Target, a DUF1934 domain-containing protein from Eubacteriales: MTKDVMIRIKGLQYAEGQEADTTDLMLPGQYFERDGLNFVKYDEIMEEDGEKIRNLLKFNDRQFTVIRRGSMESTMTFEKGKKHRSLYRTPFGNLEIGTFATRLLILKSDEKIRIEADYDLELNGSHAAENRIAITIQSVKKA

Starting binder, a nanobody (VHH): QVQLQESGGGLVQAGGSLRLSCAASGNILSLLVMGWYRQAPGKEREFVAAILITGGTSYADSVKGRFTISRDNAKNTVYLQMNSLKPEDTAVYYCASILYGYWGQGTQVTVSS

Here is the predicted structure of the unmutated complex.
């Protein structure tokens, strides 16, 4: 894997109420390894004042974590067959977000990483949504 | 990518009502917790109300019983029904994606005596 990468994020999202919502994003980012873990960094730019939301993907062959840092911080962890819970302090009290991955696939080759996850989301113990996400991380070679 | 567009602001007499709307788009993680903040001239931005995608709601003490937040998940639209308006409610009202920290451009609400 090269340090400079292109990241493609595709998602299908189902919430109570009807149509699946989809996403398809392509973003530049940076790949590195440390202590047997894989890391990918990429930024999202807020339209209003150019503030950045920094994203860090952290994964091995069993677990995938998304750490998102902007005006608020969030951490979501995906592990097949295990529920992960994160507690968020908000202006209106504590909010618990639960994730339960029913499928997680992480494939790594010399120049490409593929991550696929099917997971359920809970808010304060109540089912909120079902999601499918696919992430492709592709090495970028200098011309 | 999150997009938030507020509408429904305006001038109203004290005791009157307004309904604000926020058209939202983005991935489902950005839409899990939506809400409203407001900022009066010379003041800090303050929390008004929040609504979870699951329907749970929360309100600031200053608006509780007068304001009602709701959402239509099929249209990805969040509403703020503001009743019994007071001059102290005069502010720019911002729709927010609370977990992502995004705000819209805001809509002006002015409550006259």

The site was a largely hydrophobic stretch of target strands, including L95, I97, L121 and L123, beside a loop carrying F92. All three binder CDRs and part of the framework contacted it. All structures and binding outcomes were computed, not measured. Residues were numbered sequentially along each chain, without an antibody scheme. Each trial made swaps in the parent sequence, meaning the best binder up to that point.

Trial 1 combined V33F in CDR1 with L99K in CDR3. V33 had rested on target F92, and L99 on target L95 and I97. In the prediction, the pair severely compromised binding. No reliable complex emerged, perhaps because of added bulk at 33 or a charge placed against hydrophobic side chains.

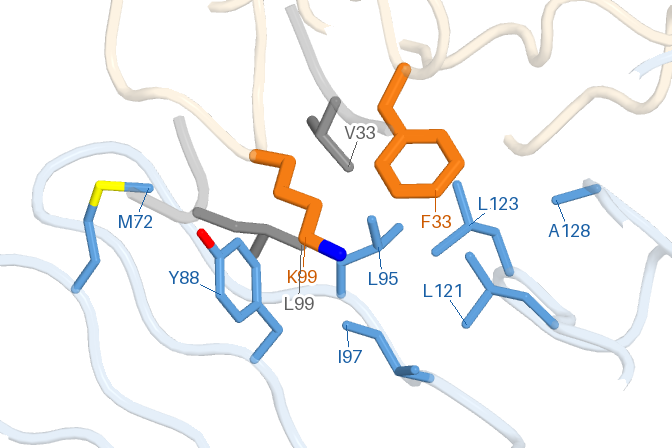
V33F and L99K near target Y88, L95 and I97, with old side chains gray, new ones orange and target residues blue. Only one of the repeated predictions is pictured each time, with dashes for its possible hydrogen bonds; the text goes by what most predictions agree on, which may be fewer bonds.

Trial 2 made I28Y and L32Y in CDR1, where I28 had contacted target Q13 and L32 target L121. Predicted affinity turned out far lower. The binder could not be placed with confidence, and one or both rings may have been too large.

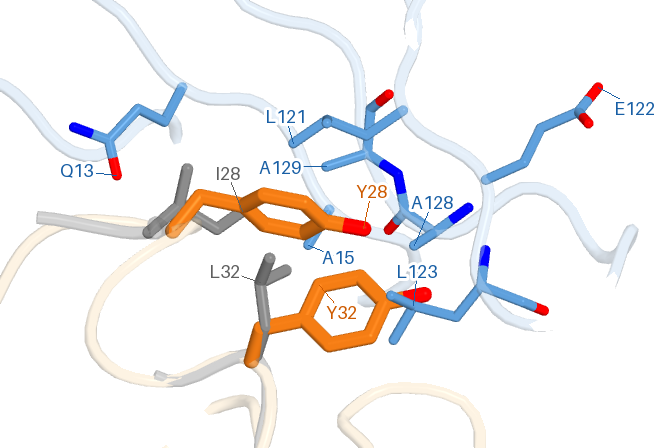
I28Y and L32Y overlaid on the parent pose, near target Q13, L121 and L123.

Trial 3 paired G56S in CDR2 with L99N. G56 had made no steady contact, while L99 had lain against target L95 and I97. The swaps were expected to improve binding greatly, and both entered the parent sequence. The pose shifted, and N99 settled against target M72 and Y88, hydrogen bonding to Y88 and, through backbone, to target S71. S56 only grazed target F92. CDR1 gained contacts with target D21, Y88 and T90, while some framework and CDR2 contacts lapsed. An amide suited to the tyrosine hydroxyl offered a plausible explanation, though neither swap was tested alone.

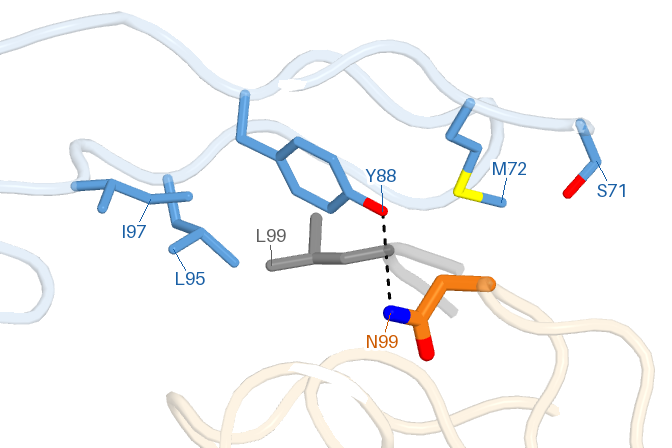
L99N with target S71, M72, Y88, L95 and I97.

Trial 4 examined L52I in CDR2 and I98V in CDR3. Both original residues had touched target F92, and L52 also target G93. The predicted result was reduced binding, so the trial 3 design remained the parent sequence. The new residues kept those contacts, V98 added target M72, and further contacts formed elsewhere, but binder N73 lost a backbone hydrogen bond to target Q18. These changes did not clearly explain the decline.

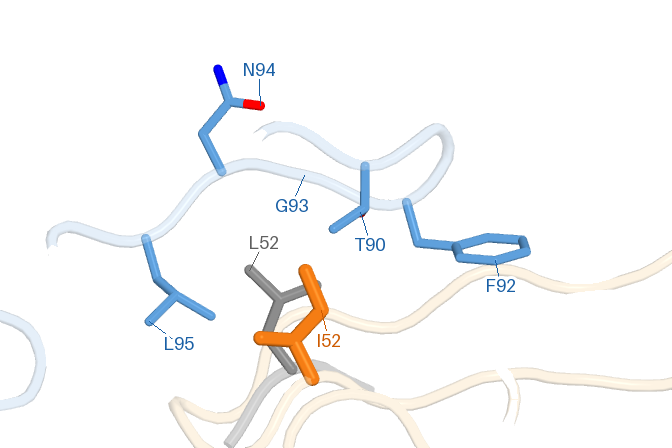
L52I beside target T90, F92, G93 and L95.

Trial 5 introduced N99S and Y100M in CDR3. N99 had engaged target S71, M72 and Y88, and Y100 had lain against target R68 and hydrogen bonded to it. This binder was modeled as far weaker than the parent sequence and had no dependable pose. Serine may have been too short to reach target Y88, and methionine lacked tyrosine's ring and hydroxyl.

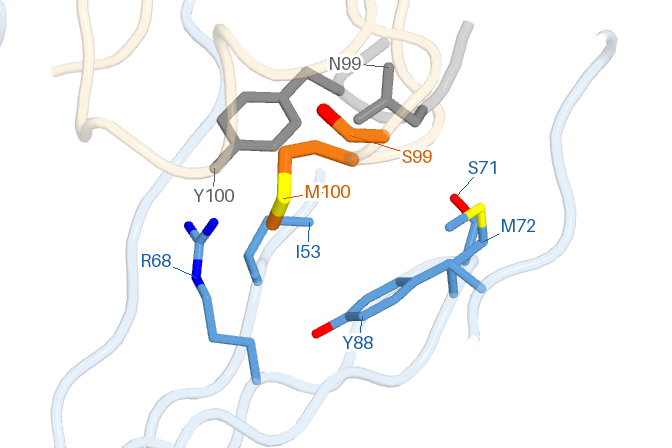
N99S and Y100M near target R68, S71, M72 and Y88.

Trial 6 tested L29R in CDR1 and A50V in CDR2. L29 had sat against target M76 and L121, and A50 against target F92. Computed affinity fell sharply. The binding geometry was uncertain, but a charge in a nonpolar patch or crowding beside target F92 could have been responsible.

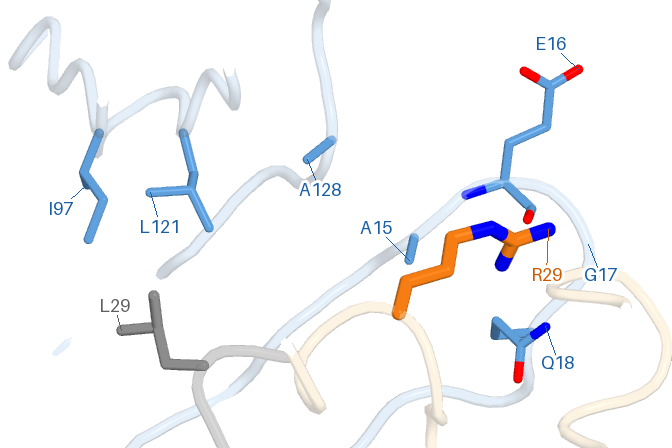
L29R overlaid on the parent pose, near target Q18, I97 and L121.

Trial 7 joined L32I to S56Y. L32 had contacted target Y88 and L123, whereas S56 had only brushed target F92. The calculation indicated a large loss of binding. In a shifted pose, I32 met target I97 and Y56 met target F92, while binder I53 left target L123 and binder I98 left target F92. The altered branching or the new ring probably displaced the neighboring loops.

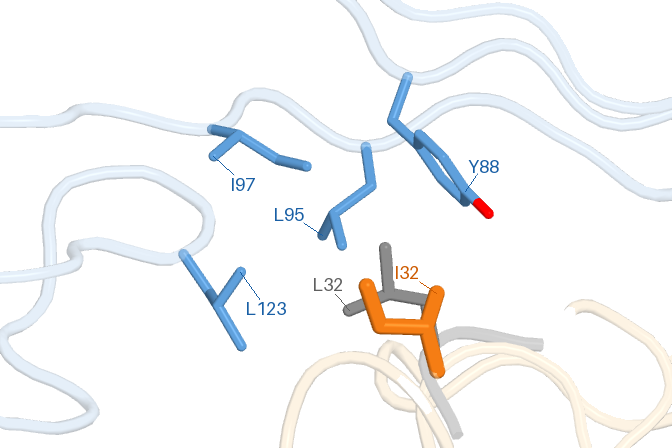
L32I among target Y88, L95, I97 and L123.

Trial 8 made V33W and L52T. V33 had touched target T90 and F92, and L52 target F92 and G93. Modeled affinity came out much lower, with no well-defined complex. Tryptophan may have overfilled the space beside the target loop, while threonine offered it less hydrophobic surface.

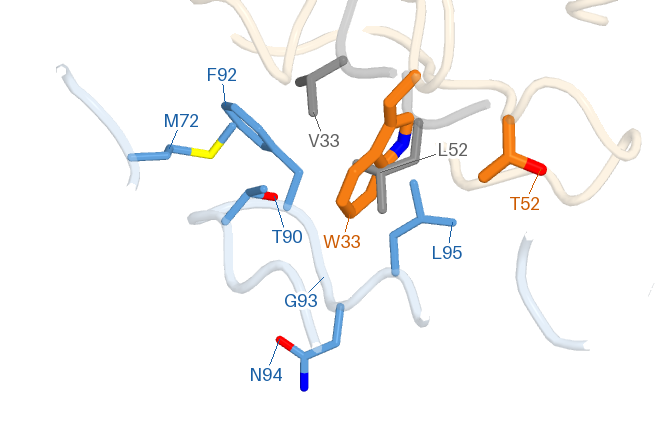
V33W and L52T around target T90, F92 and G93.

Trial 9 combined V33H with Y102F in CDR3. V33 had adjoined target T90 and F92, and Y102 target M46. The pair was expected to weaken binding greatly. No trustworthy pose resulted. A polar ring plausibly fitted the valine's position poorly, though the missing hydroxyl at 102 could also have mattered.

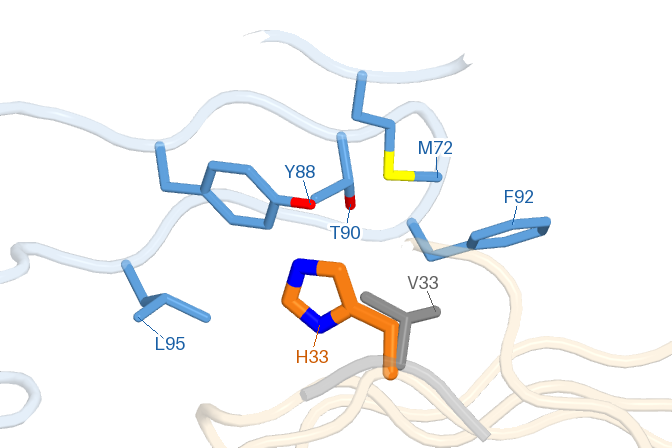
V33H overlaid on the parent pose, near target M72, T90 and F92.

Trial 10 examined G26Y and V33Y in CDR1. G26 had skimmed target Q13 and D21, and V33 had met target T90 and F92. The prediction was for greatly reduced binding. Y26 hardly reached target T22, while Y33 spread across target M72, T90, P91 and F92. Despite other gains, binder N27, F47 and L52 lost contacts with target D21, F92 and G93, respectively. The added bulk seemed to make new contacts at the expense of the existing fit.

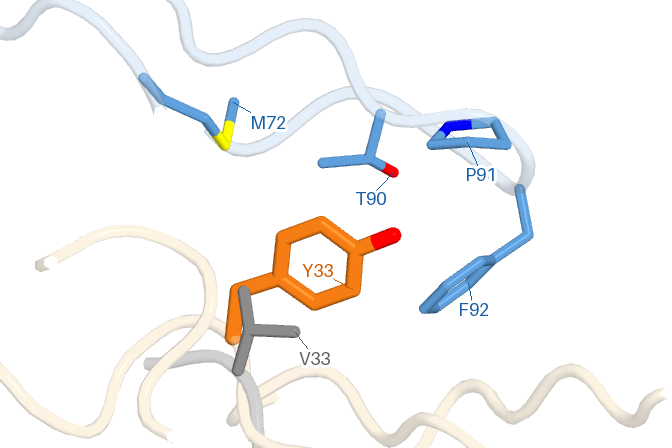
V33Y with target M72, T90, P91 and F92.

Trial 11 paired I53L in CDR2 with N99Y. Binder I53 had rested on target L123, and N99 had hydrogen bonded to target S71 and Y88. The variant was predicted to be a much weaker binder than the parent sequence. L53 still met target L123 and Y99 lay against target M72 and Y88, but the hydrogen bonds at 99 disappeared. The pose shifted, parting binder L29 from target M76 and loosening binder Y100 from target R68. Ring packing apparently could not replace the compact amide.

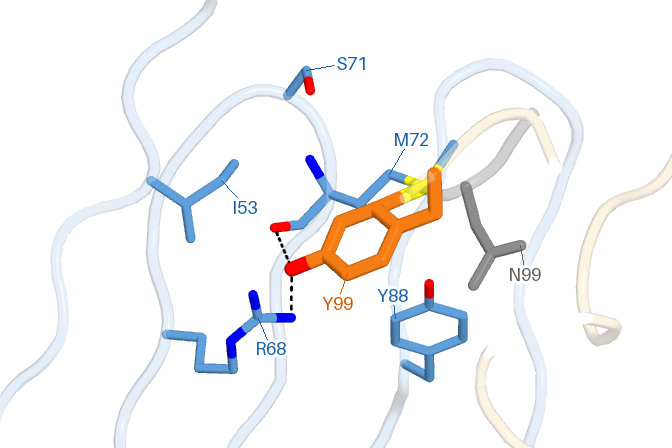
N99Y near target R68, S71, M72 and Y88.

Trial 12 introduced I28F in CDR1 and T54V in CDR2. I28 had contacted target Q13 and A128, with a backbone hydrogen bond to the former, and T54 had lightly touched target L95 and N124. Computed affinity dropped steeply. The binder adopted a different pose, with F28 on target A20 and D21, and V54 on target Q13, A15, Q18 and E19. The ring may have fitted the old position badly, or valine may have favored another surface.

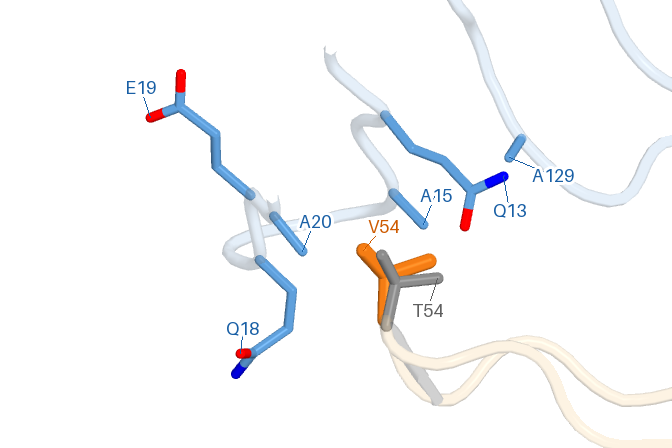
T54V with the parent binder overlaid on the new pose, near target Q13, A15, Q18 and E19.

Trial 13 placed G26R and N27E in CDR1. G26 had sat at the fringe of target Q13 and D21, and N27 had formed a backbone hydrogen bond to D21. In the model, binding appeared badly compromised. The pose changed, leaving R26 in marginal contact with target T23 and E27 close to the like charge of target E44. Glutamate was probably a poor match for this acidic region.

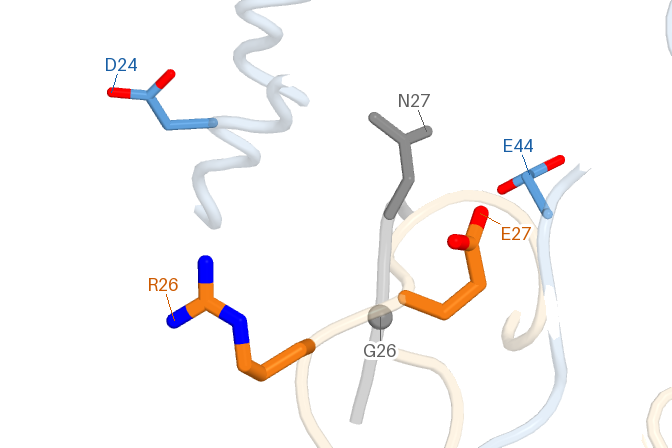
G26R and N27E with the parent binder overlaid on the new pose, near target D24 and E44.

Trial 14 tested L29E and Y100T. L29 had contacted target M76 and L121, and Y100 target R68. Predicted affinity ended up far lower, and the binder found no convincing placement. Burying a carboxylate or removing the ring that lay along the arginine could each have been costly.

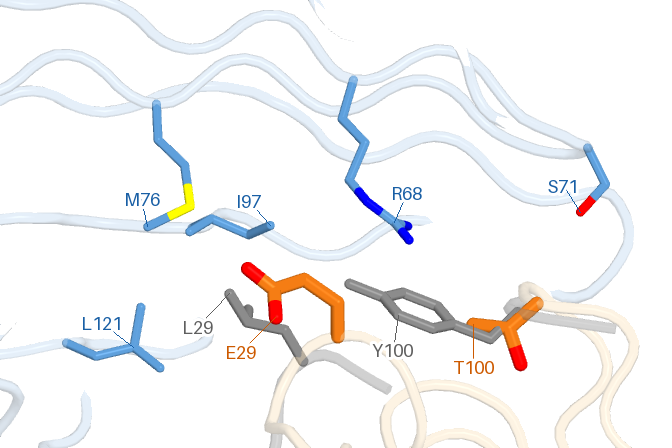
L29E and Y100T overlaid on the parent pose, near target R68, M76 and L121.

Trial 15 made N27L and L32V. N27 had held the backbone hydrogen bond to target D21, and L32 had bridged target Y88 and L123. These swaps were expected to weaken binding severely. No pose was secure. Valine may have lacked the necessary reach, and leucine may have been ill suited to the polar surroundings of 27.

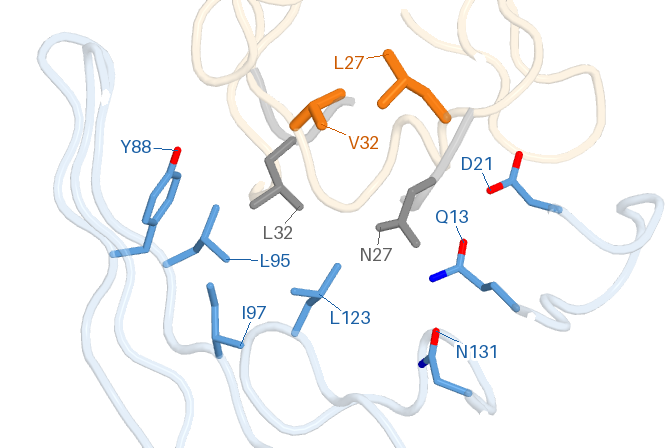
N27L and L32V overlaid on the parent pose, near target D21, Y88 and L123.

Trial 16 examined L29Q and L52F. L29 had lain on target M76 and L121, and L52 on target F92 and G93. The predicted effect was a large reduction in binding. Q29 retained target L121 and hydrogen bonded to target Q13 and Y119, while F52 extended over target T90 and F92 through L95. However, binder V33 lost target T90 and F92, and binder N99 lost its hydrogen bond to target Y88. Those losses probably outweighed the gains.

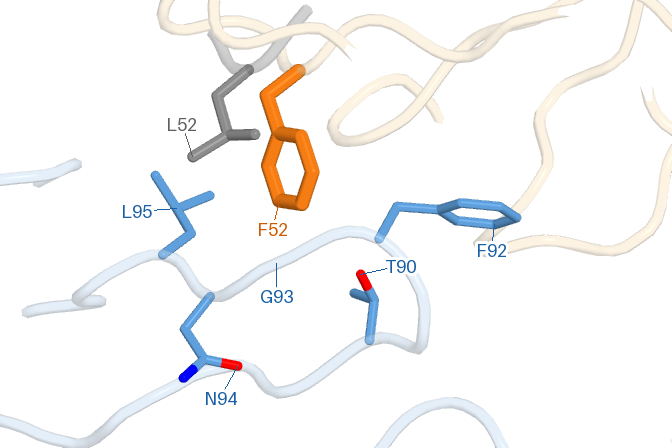
L52F beside target T90, F92, G93, N94 and L95.

Trial 17 applied L29T and L52A to the same leucines, which had covered the target's M76 and L121 patch and its F92 loop. The resulting binder was modeled as far weaker than the parent sequence. Its position was unresolved, plausibly because the shorter side chains gave up hydrophobic contact in both places.

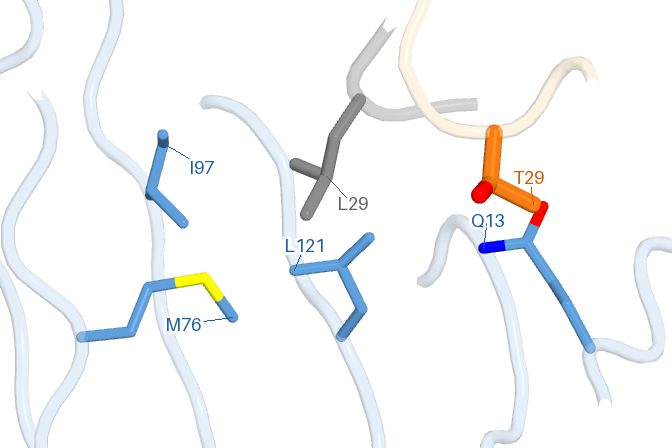
L29T overlaid on the parent pose, near target M76, I97 and L121.

Trial 18 combined T57I in CDR2 with G101N in CDR3. Neither original residue had touched the target steadily. Computed affinity rose, and both swaps were retained. N101 hydrogen bonded to target E51, while I57 still made no steady contact. Nearby, binder L52 reached target L95, binder T54 reached target N124, and binder S56 hydrogen bonded to the backbone of target F92. The gain could have come from the new amide, an indirect settling of CDR2, or both.

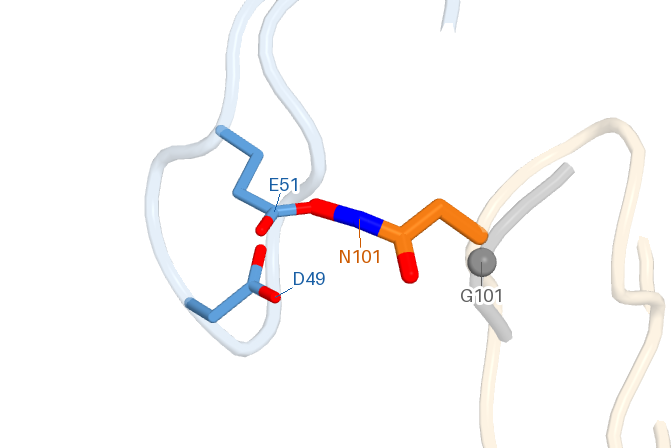
G101N near target D49 and E51.

The best design carried G56S, T57I, L99N and G101N. It had a confidently modeled interface and was predicted to bind far better than the starting nanobody.

Final sequence: QVQLQESGGGLVQAGGSLRLSCAASGNILSLLVMGWYRQAPGKEREFVAAILITGSISYADSVKGRFTISRDNAKNTVYLQMNSLKPEDTAVYYCASINYNYWGQGTQVTVSS

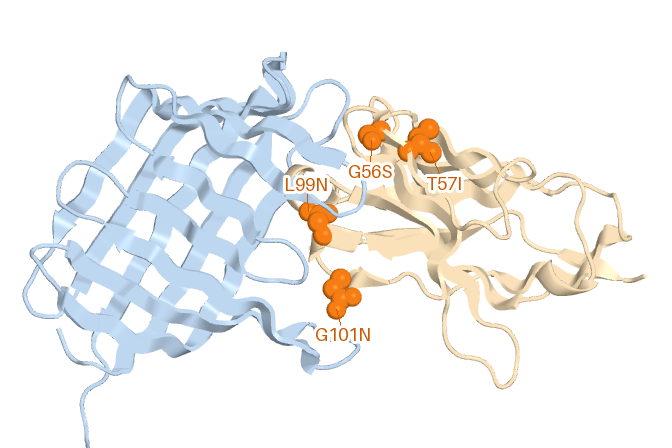
The whole final complex, with the target pale blue, the binder pale orange and the side chains that differ from the start as orange spheres.

Overall, the predictions favored a closely fitted hydrophobic center with small, neutral hydrogen bonding groups around it. Because swaps came in pairs, preferences at single positions remained inferences. Binder V33, F47, A50, L52, S58 and I98 enclosed target F92, with a small aliphatic residue favored at 33 and leucine at 52. Leucine was also favored at binder 29, against target M76 and L121, and at binder 32, against target Y88 and L123. In CDR3, the preferred arrangement was asparagine at 99 for target Y88, tyrosine at 100 for target R68 and asparagine at 101 for target E51. Binder N27 and I28 added backbone hydrogen bonds to target D21 and Q13, and serine at binder 56 bonded to the target loop.

The predictions argued against rings at binder 33, polar or charged residues at 29, glutamate at 27, and lysine, serine or tyrosine at 99. Even conservative replacements of binder L32 and L52 accompanied weaker predicted binding. New contacts were not enough when they displaced the packing around target F92 or the hydrogen bond to target Y88.